Our target is the CMP/dCMP-type deaminase domain-containing protein from Katanobacteria, and our binder is a 92-residue minibinder.

Target sequence: MRTIHRQIKVEILCEDELSDEEMQILINAQHARLKAQAPLSHYWVGAALLSENGNWYSGCNVERGDYTSTTHAERNAIDSMIGAEGPAKIKILGISAAPAHWVLPKDLVNPMLRAFAVDDFCFACAGCLQVIWDNCCGDISVPLLVLTQDRVIARTTIGDAYPMRFGFESLGIDVKEGRKS
Starting binder sequence: PPSPPERVAAIVAEQRDPDEWLAATVVLKLLRRREEEGPARAIARARDFLQRGDSLAPVRDALRDVILPRAREALADTGLGGILDEVAAIVQ

The two are predicted to dock like this:
């Protein structure tokens, strides 16, 4: 039997540790979140990205009556990139998710739930991690940022968020094959 | 007494509005960069960021209308009024 061990790194940042690009991503994700259509969950998610070509895209969750037809914020942002510039690599992606109103951490009634939410969360659902990975073009180092409802800033990479990956590279396929940027 | 960055970090922690929170973060980064790189480079970096486009308009408005007044009060005894005036000029 051979065992492989991998550590997953998530950095919890102070606000002043953000680069200007990282601040811009979270601003764009927060702005996109406010446009969400979420009458079922009342939970507004925004996503923003910078493409390899230097263009900014954002999106929000769009819930549908059957819920299964819901558009996720991350998919909305990435599909907007592709619709505008064709297949491209994501340089950086950020997510902002919160209820319709945003509460200060000190206003939370149960501190244990707040601490648990910080230490035990994921960046995106498995479906969105697949969509993000497909446009990382084999680069496991693409940064992912999350701004939580508790105002926690978390940074990881697609490689750490989605460690056991399937995608176009697993099939020997280049997502940009036959195209020039 | 708390340092100027510590006082602004307290303002960051108090914000209920995301644009005010981000505006306070800009002031915090300015003060950290001033200590590391000096005031001229810190102001230039803040200007470059705040003037990136219309997406920052809500942050600029929060900075002008809410955060700079609070920072001036919090930093009144520090001699940092001049650097706050430079930021105010950026967001006019």
């Amino acid at each position: 039997m051979r065992t492989i061990h991998r550590q997953i790194k998530v950095e919890i940042l102070c606000e002043d540790e953000l680069s200007d690009e990282e601040m811009q991503i979270l601003i764009n994700a927060q702005h996109a979140r406010l446009k969400a259509q979420a009458p079922l969950s009342h939970y507004w998610v925004g996503a923003a990205l910078l493409s390899e070509n230097g263009n900014w895209y954002s999106g929000c969750n769009v819930e549908r009556g059957d819920y299964t037809s819901t558009t996720h914020a991350e998919r909305n942002a990435i599909d907007s990139m592709i619709g505008a510039e064709g297949p491209a690599k994501i340089k950086i992606l950020g997510i902002s998710a919160a209820p319709a109103h945003w509460v200060l951490p000190k206003d939370l009634v149960n501190p244990m739930l707040r601490a648990f939410a910080v230490d035990d969360f994921c960046f995106a659902c498995a479906g969105c991690l697949q969509v993000i990975w497909d446009n990382c073009c084999g680069d496991i180092s693409v940064p992912l940022l999350v701004l939580t409802q508790d105002r926690v800033i978390a940074r990881t990479t697609i490689g750490d968020a989605y460690p056991m990956r399937f995608g176009f590279e697993s099939l020997g396929i280049d997502v940009k094959e036959g195209r020039k940027s | 007494p708390p340092s100027p960055p510590e006082r602004v970090a307290a303002i960051v922690a108090e914000q209920r509005d995301p644009d005010e929170w981000l505006a306070a973060t800009v002031v915090l980064k300015l003060l950290r960069r001033r200590e590391e790189e000096g005031p001229a480079r810190a102001i230039a970096r803040a200007r470059d960021f705040l003037q990136r486009g219309d997406s920052l308009a809500p942050v600029r408005d929060a900075l002008r209308d809410v955060i700079l007044p609070r920072a001036r009060e919090a930093l009144a005894d520090t001699g940092l009024g001049g650097i706050l005036d430079e930021v105010a000029a950026i967001v006019q």

All the structures and effects I describe are computed by prediction models, not measured, and real binding may differ.

The first mutant carries two mutations in binder helix 2, P18R and L28V. In the starting design, P18 sits against the target's Q30 and W102, while L28 rests on the target's D16. The mutant is predicted to be very harmful, ranking far below the start, which stays the incumbent. The model can't place either new side chain reliably, so there are no new contacts to read. Arginine is much larger and charged where proline was compact, which may be part of the problem, but the two mutations aren't separated.

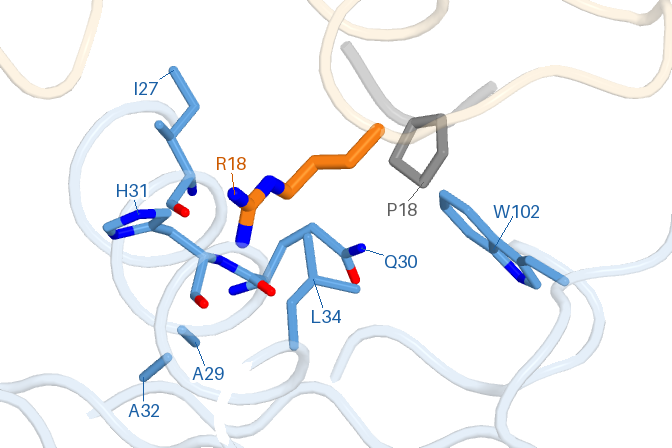
P18R, with the new side chain in orange laid onto the earlier design's pose, the old one in gray, and target residues including Q30 and W102 in blue. In every panel, a dashed line is a polar contact in that particular model; a bond that most other predictions lack is treated as absent in the text.

Next come two aromatic swaps, W21Y in helix 2 and F49Y in helix 3. The incumbent's W21 hydrogen-bonds to the target's E15 and also covers L147 and I153. F49 nestles among the target's D20, M23 and I27. Together, these mutations make the modelled interaction much weaker, and the incumbent holds. Neither tyrosine gets a dependable position. Tyrosine is smaller than tryptophan and more polar than phenylalanine, so both sites may lose some of their fit, though we can't say which matters more.

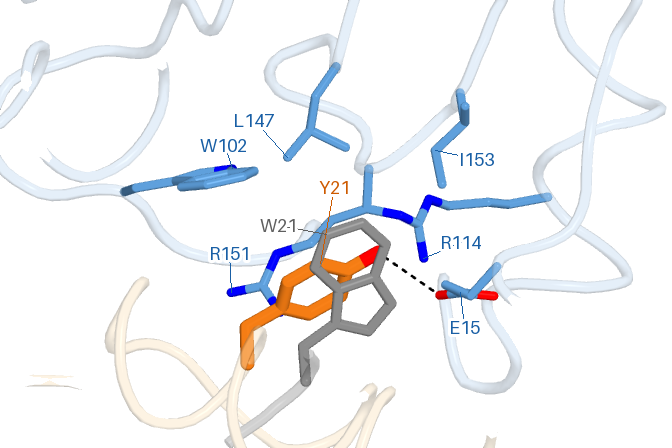
W21Y beside target residues including E15, L147, R151 and I153.

Now a single mutation, S55L, in helix 4. S55 hydrogen-bonds to the target's Q24. How does a greasy side chain do there? This mutant scores below the incumbent, a plain loss, and is not carried forward. The pose of L55 is uncertain. A likely reason is that leucine's side chain cannot hydrogen-bond, so the polar Q24 loses its partner.

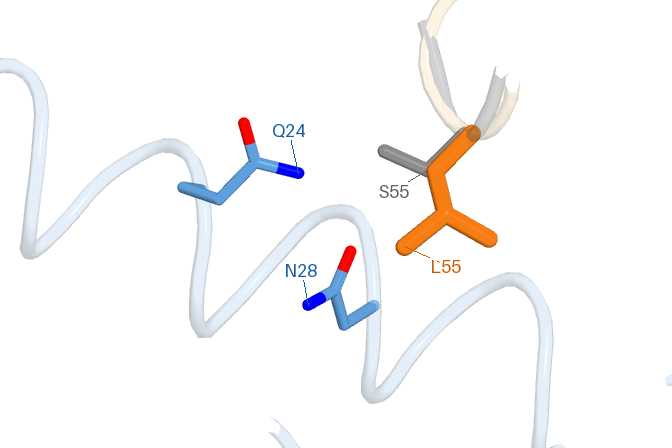
S55L near the target's Q24 and N28.

Back in helix 2, we try R32Y. The incumbent's R32 forms a salt bridge with the target's D16 and lies along it. Replacing it is predicted to be very harmful, so R32 stays. Y32 has no trustworthy placement in the model. The simplest inference is about charge: tyrosine is neutral and cannot replace arginine's attraction to an acidic residue.

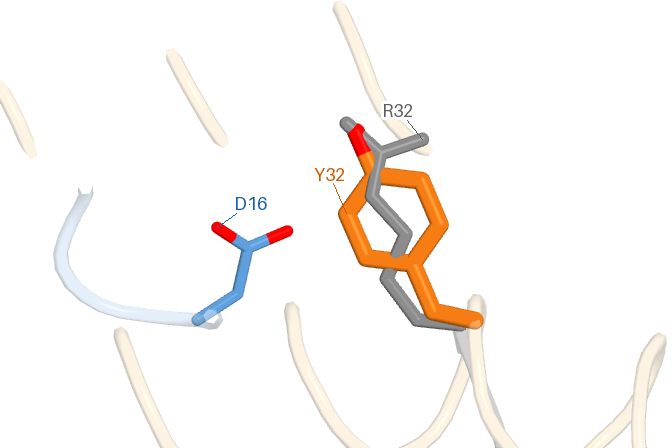
R32Y, laid onto the earlier design's pose, with the target's D16.

We return to W21, this time alone, with W21K. Recall that the tryptophan bonds to the target's E15 and spreads over L147 and I153. Lysine could, in principle, be drawn to E15. Even so, the modelled interaction gets much weaker, and the incumbent is kept. The model gives K21 no settled position. Lysine lacks the broad aromatic surface of tryptophan, and its charge apparently doesn't make up for that.

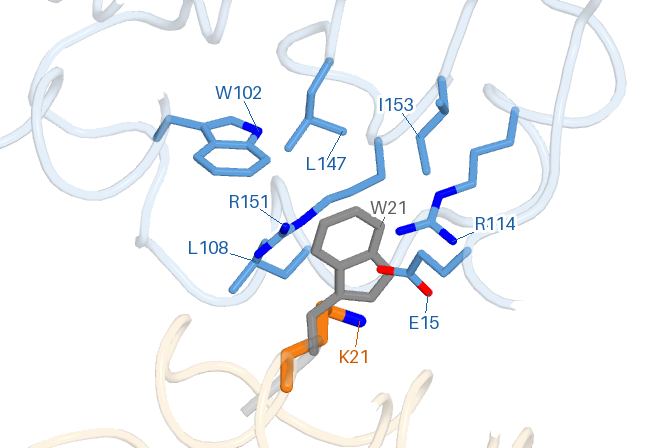
W21K with target residues including E15, L147, R151 and I153.

The next mutant pairs T25I in helix 2 with D54E in helix 4. T25 touches the target's E15 and M23; D54 has no steady contact with the target. This pair is predicted to be very helpful, ranking far above the incumbent, and it becomes the new incumbent. I25 meets the same two target residues, E54 still touches nothing steadily, and W21 loses its hydrogen bond to E15. Isoleucine offers more nonpolar surface to M23, a plausible source of the gain, but D54E was never tested apart from it.

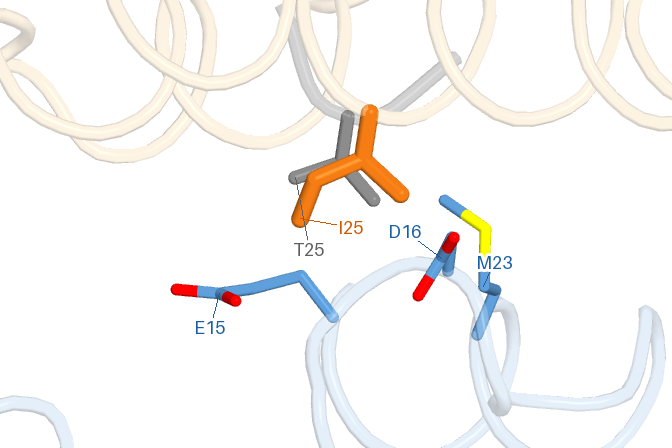
T25I with the target's E15, D16 and M23.

On this new incumbent, we combine F49N in helix 3 with L56F in helix 4. F49 packs against the target's D20, M23 and I27, whereas L56 makes only slight contact with Q24 and I27. The mutant ranks far lower, and both mutations are dropped. N49 keeps just a faint touch on D20 and Q24, while F56 sits more firmly on Q24 and I27. R45 even gains a salt bridge with D20. Those additions evidently don't rescue the design; the loss of F49's nonpolar contact with M23 and I27 is a reasonable suspect.

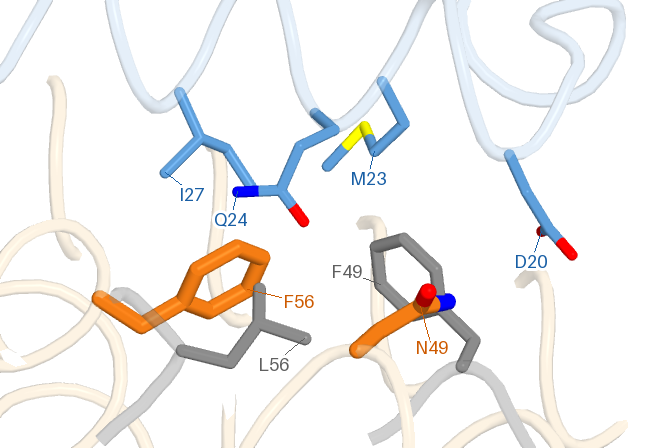
F49N and L56F around the target's D20, M23, Q24 and I27.

At the other edge of the interface, we test R16I in a loop and P18N at the start of helix 2. R16 lies against the target's V103 and K106, and its backbone hydrogen-bonds to the backbone of L104. P18 contacts Q30 and L104. The pair is predicted to be very harmful, and the incumbent survives. I16 now makes a backbone hydrogen bond to the target's R151, and N18 bonds to R151 while still touching Q30. But the contacts with V103, L104 and K106 are gone, and W21 also lets go of L104. Losing that loop may outweigh the new bonds, though the blame can't be divided.

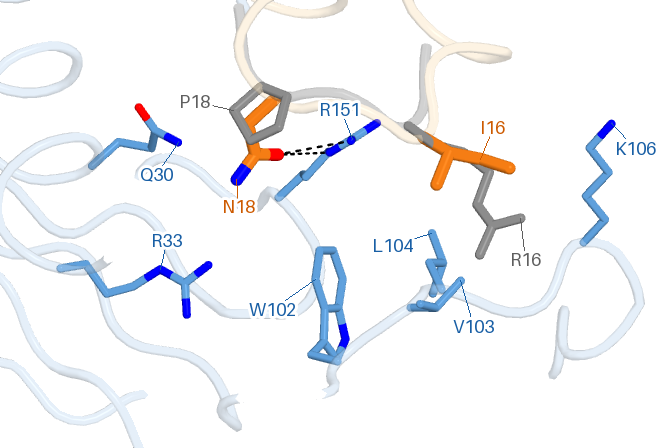
R16I and P18N beside target residues including Q30, V103, L104, K106 and R151.

Here is a small mutation, G53S, in the loop just before helix 4. G53 makes no steady contact with the target. Adding a serine side chain is predicted to be helpful, and this mutant takes over as incumbent. S53 only grazes the target's Q24. Elsewhere, W21 reaches Q30, while R16 gives up its contacts with V103 and L104, and P18 leaves L104. These contacts don't explain the gain.

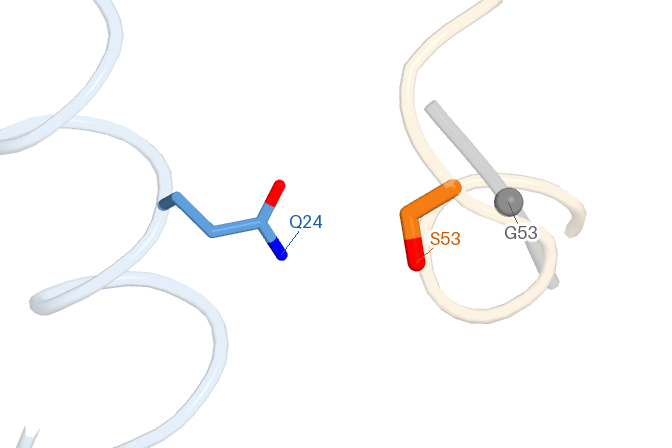
G53S near the target's Q24.

Two charged positions change next: E14D in helix 1 and K29E in helix 2. E14 has no steady target contact. K29 hydrogen-bonds to the backbone of the target's D16 and L18 and lies over D16 and M23. The modelled interaction gets much weaker, and neither mutation is kept. Neither new residue can be placed with confidence. K29E puts a negative charge where D16 is close by, so repulsion is a sensible guess, with the caution that E14D came along too.

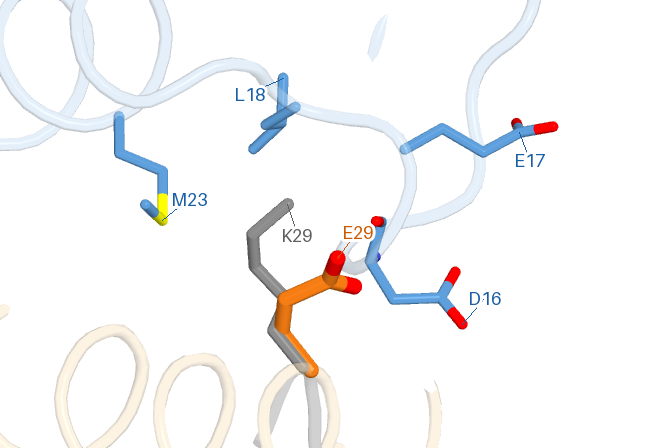
K29E, laid onto the earlier design's pose, with the target's D16, E17, L18 and M23.

Now consider L22W in helix 2 with P58S in helix 4. L22 covers the target's M23 and I27, and P58 has no steady contact. The double mutant scores above the incumbent, a plain gain, and replaces it. W22 spreads over L18, M23, L26 and I27 and hydrogen-bonds to Q30. S58 hydrogen-bonds to H31, and R16 recovers its bonding to the backbone of L104. A larger aromatic surface suits this nonpolar patch, and serine adds a polar partner, but their shares of the gain are unknown.

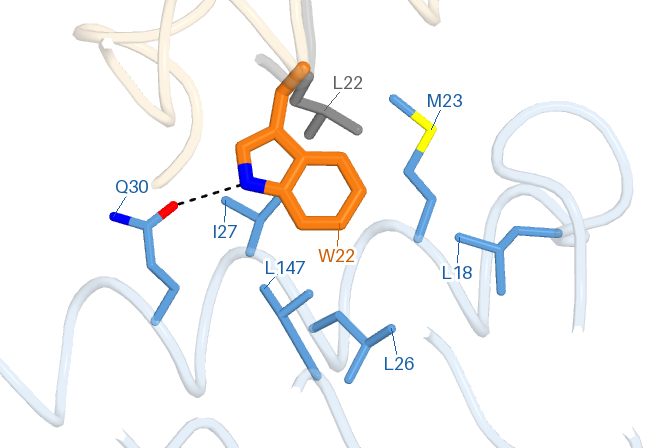
L22W with target residues including L18, M23, L26, I27 and Q30.

What about trimming a side chain? V59G, in helix 4, replaces a valine that rests on the target's I27. It is predicted to be harmful, and the incumbent stands. G59 has no steady target contact, although P18 picks up L104. The likely cost is nonpolar contact with I27, since glycine has no side chain to offer.

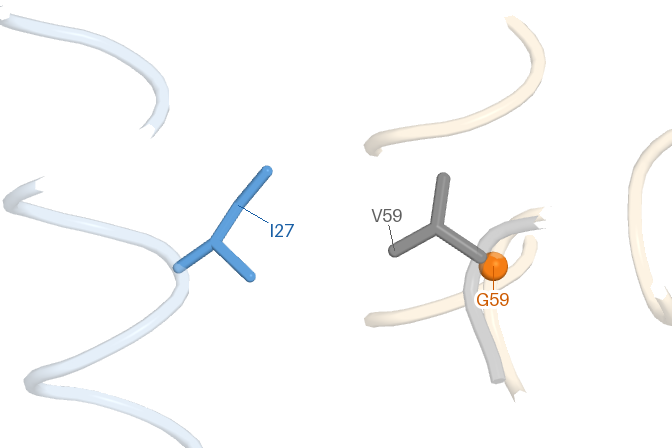
V59G near the target's I27.

R33I, in helix 2, removes an arginine that forms a salt bridge with the target's D20. We might expect this to matter as much as R32 did. Instead, the mutation is predicted to be harmless, leaving the ranking about level, and the incumbent is retained. I33 makes no steady contact, F49 loses Q24, and the binder's D48 now sits near D20, like charge to like. This salt bridge seems to contribute little, perhaps because K29 also brings positive charge close to D20.

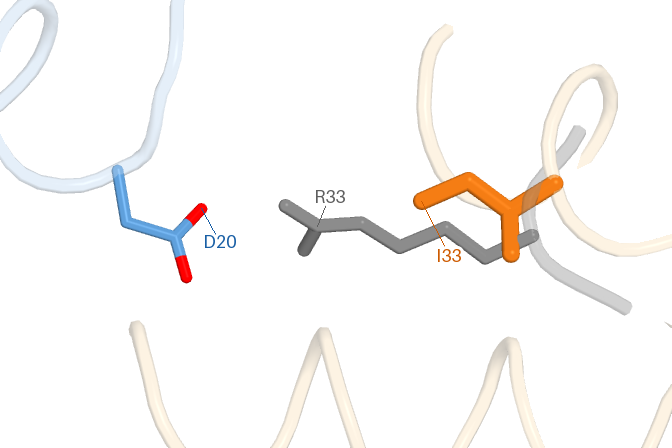
R33I near the target's D20.

In helix 3, we test R45A with F49Y. R45 has a marginal contact with the target's D20, and F49 packs on D20, M23 and Q24. The mutant ranks below the incumbent and is set aside. A45 touches nothing steadily; Y49 keeps D20 and M23 but loses Q24, and S58 drops its bond to H31. Tyrosine's added polarity may fit poorly beside M23, but R45A could share the blame.

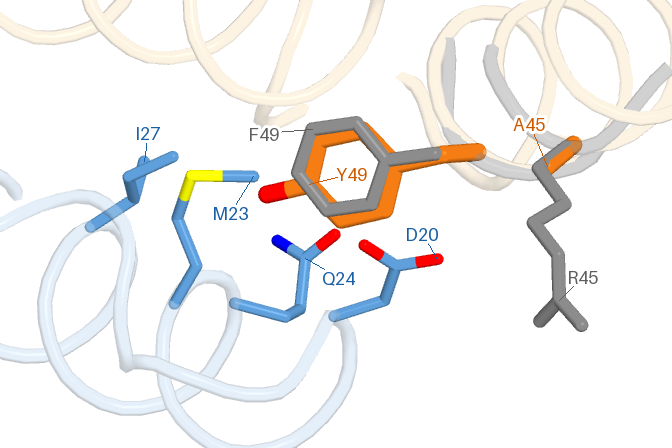
F49Y and R45A around the target's D20, M23, Q24 and I27.

Finally, A13S in helix 1 joins L56F in helix 4. A13 makes a backbone hydrogen bond to the target's R151, and L56 packs on Q24 and I27. The predicted effect is neutral, so the incumbent remains. S13 keeps its backbone bond, and F56 meets the same two residues. R52 gains a hydrogen bond to Q24 just as S55 loses one. Similar nonpolar contact at position 56 may explain the tie.

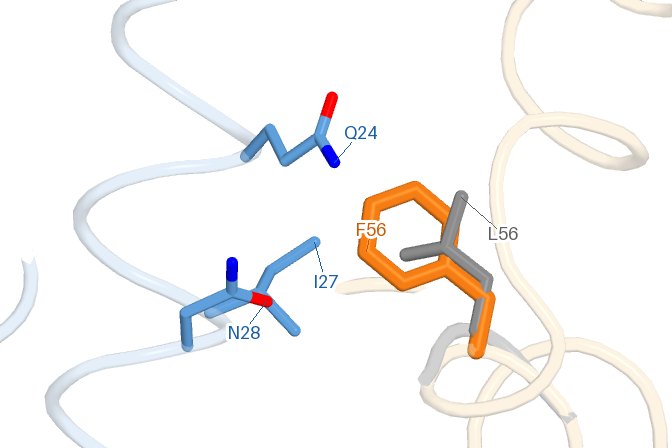
L56F with the target's Q24, I27 and N28.

So the best design is the incumbent carrying T25I, D54E, G53S, L22W and P58S, and it is predicted to rank far above the start.

Final binder sequence: PPSPPERVAAIVAEQRDPDEWWAAIVVLKLLRRREEEGPARAIARARDFLQRSESLASVRDALRDVILPRAREALADTGLGGILDEVAAIVQ

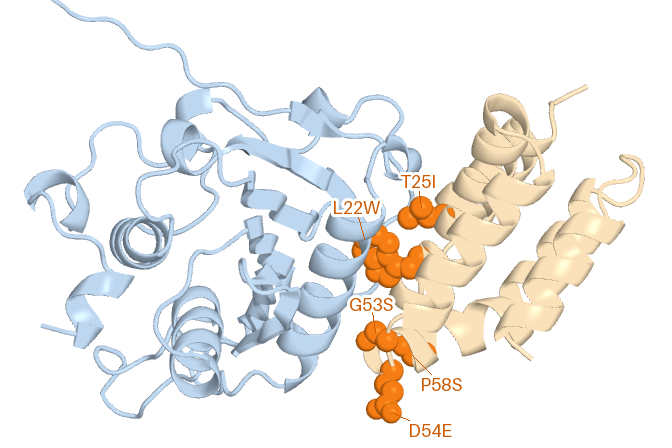
The whole final complex, with the target in pale blue, the binder in pale orange, and the side chains that differ from the start as orange spheres.

What does this target want from a binder? The predictions favor a nonpolar core facing M23, I27, L147 and I153. Keep tryptophan at 21: lysine fails there alone, and tyrosine fails in a pair. Tryptophan at 22 and isoleucine at 25 look favorable, though each arrived with a partner. Phenylalanine suits 49; asparagine and tyrosine appear only in losing pairs. Position 56 seems to accept leucine or phenylalanine, and 59 needs more than glycine.

Around that core, match the target's acids with positive charge. Arginine at 32 matters by itself, lysine at 29 is the safer choice over glutamate, and arginine at 33 looks dispensable. At 55, a small polar serine suits Q24 better than leucine. Leave R16 and P18 alone near the 102–106 loop, since the changes tried there, always in pairs, score poorly. Above all, avoid shrinking the nonpolar contacts or placing negative charge beside D16 and D20.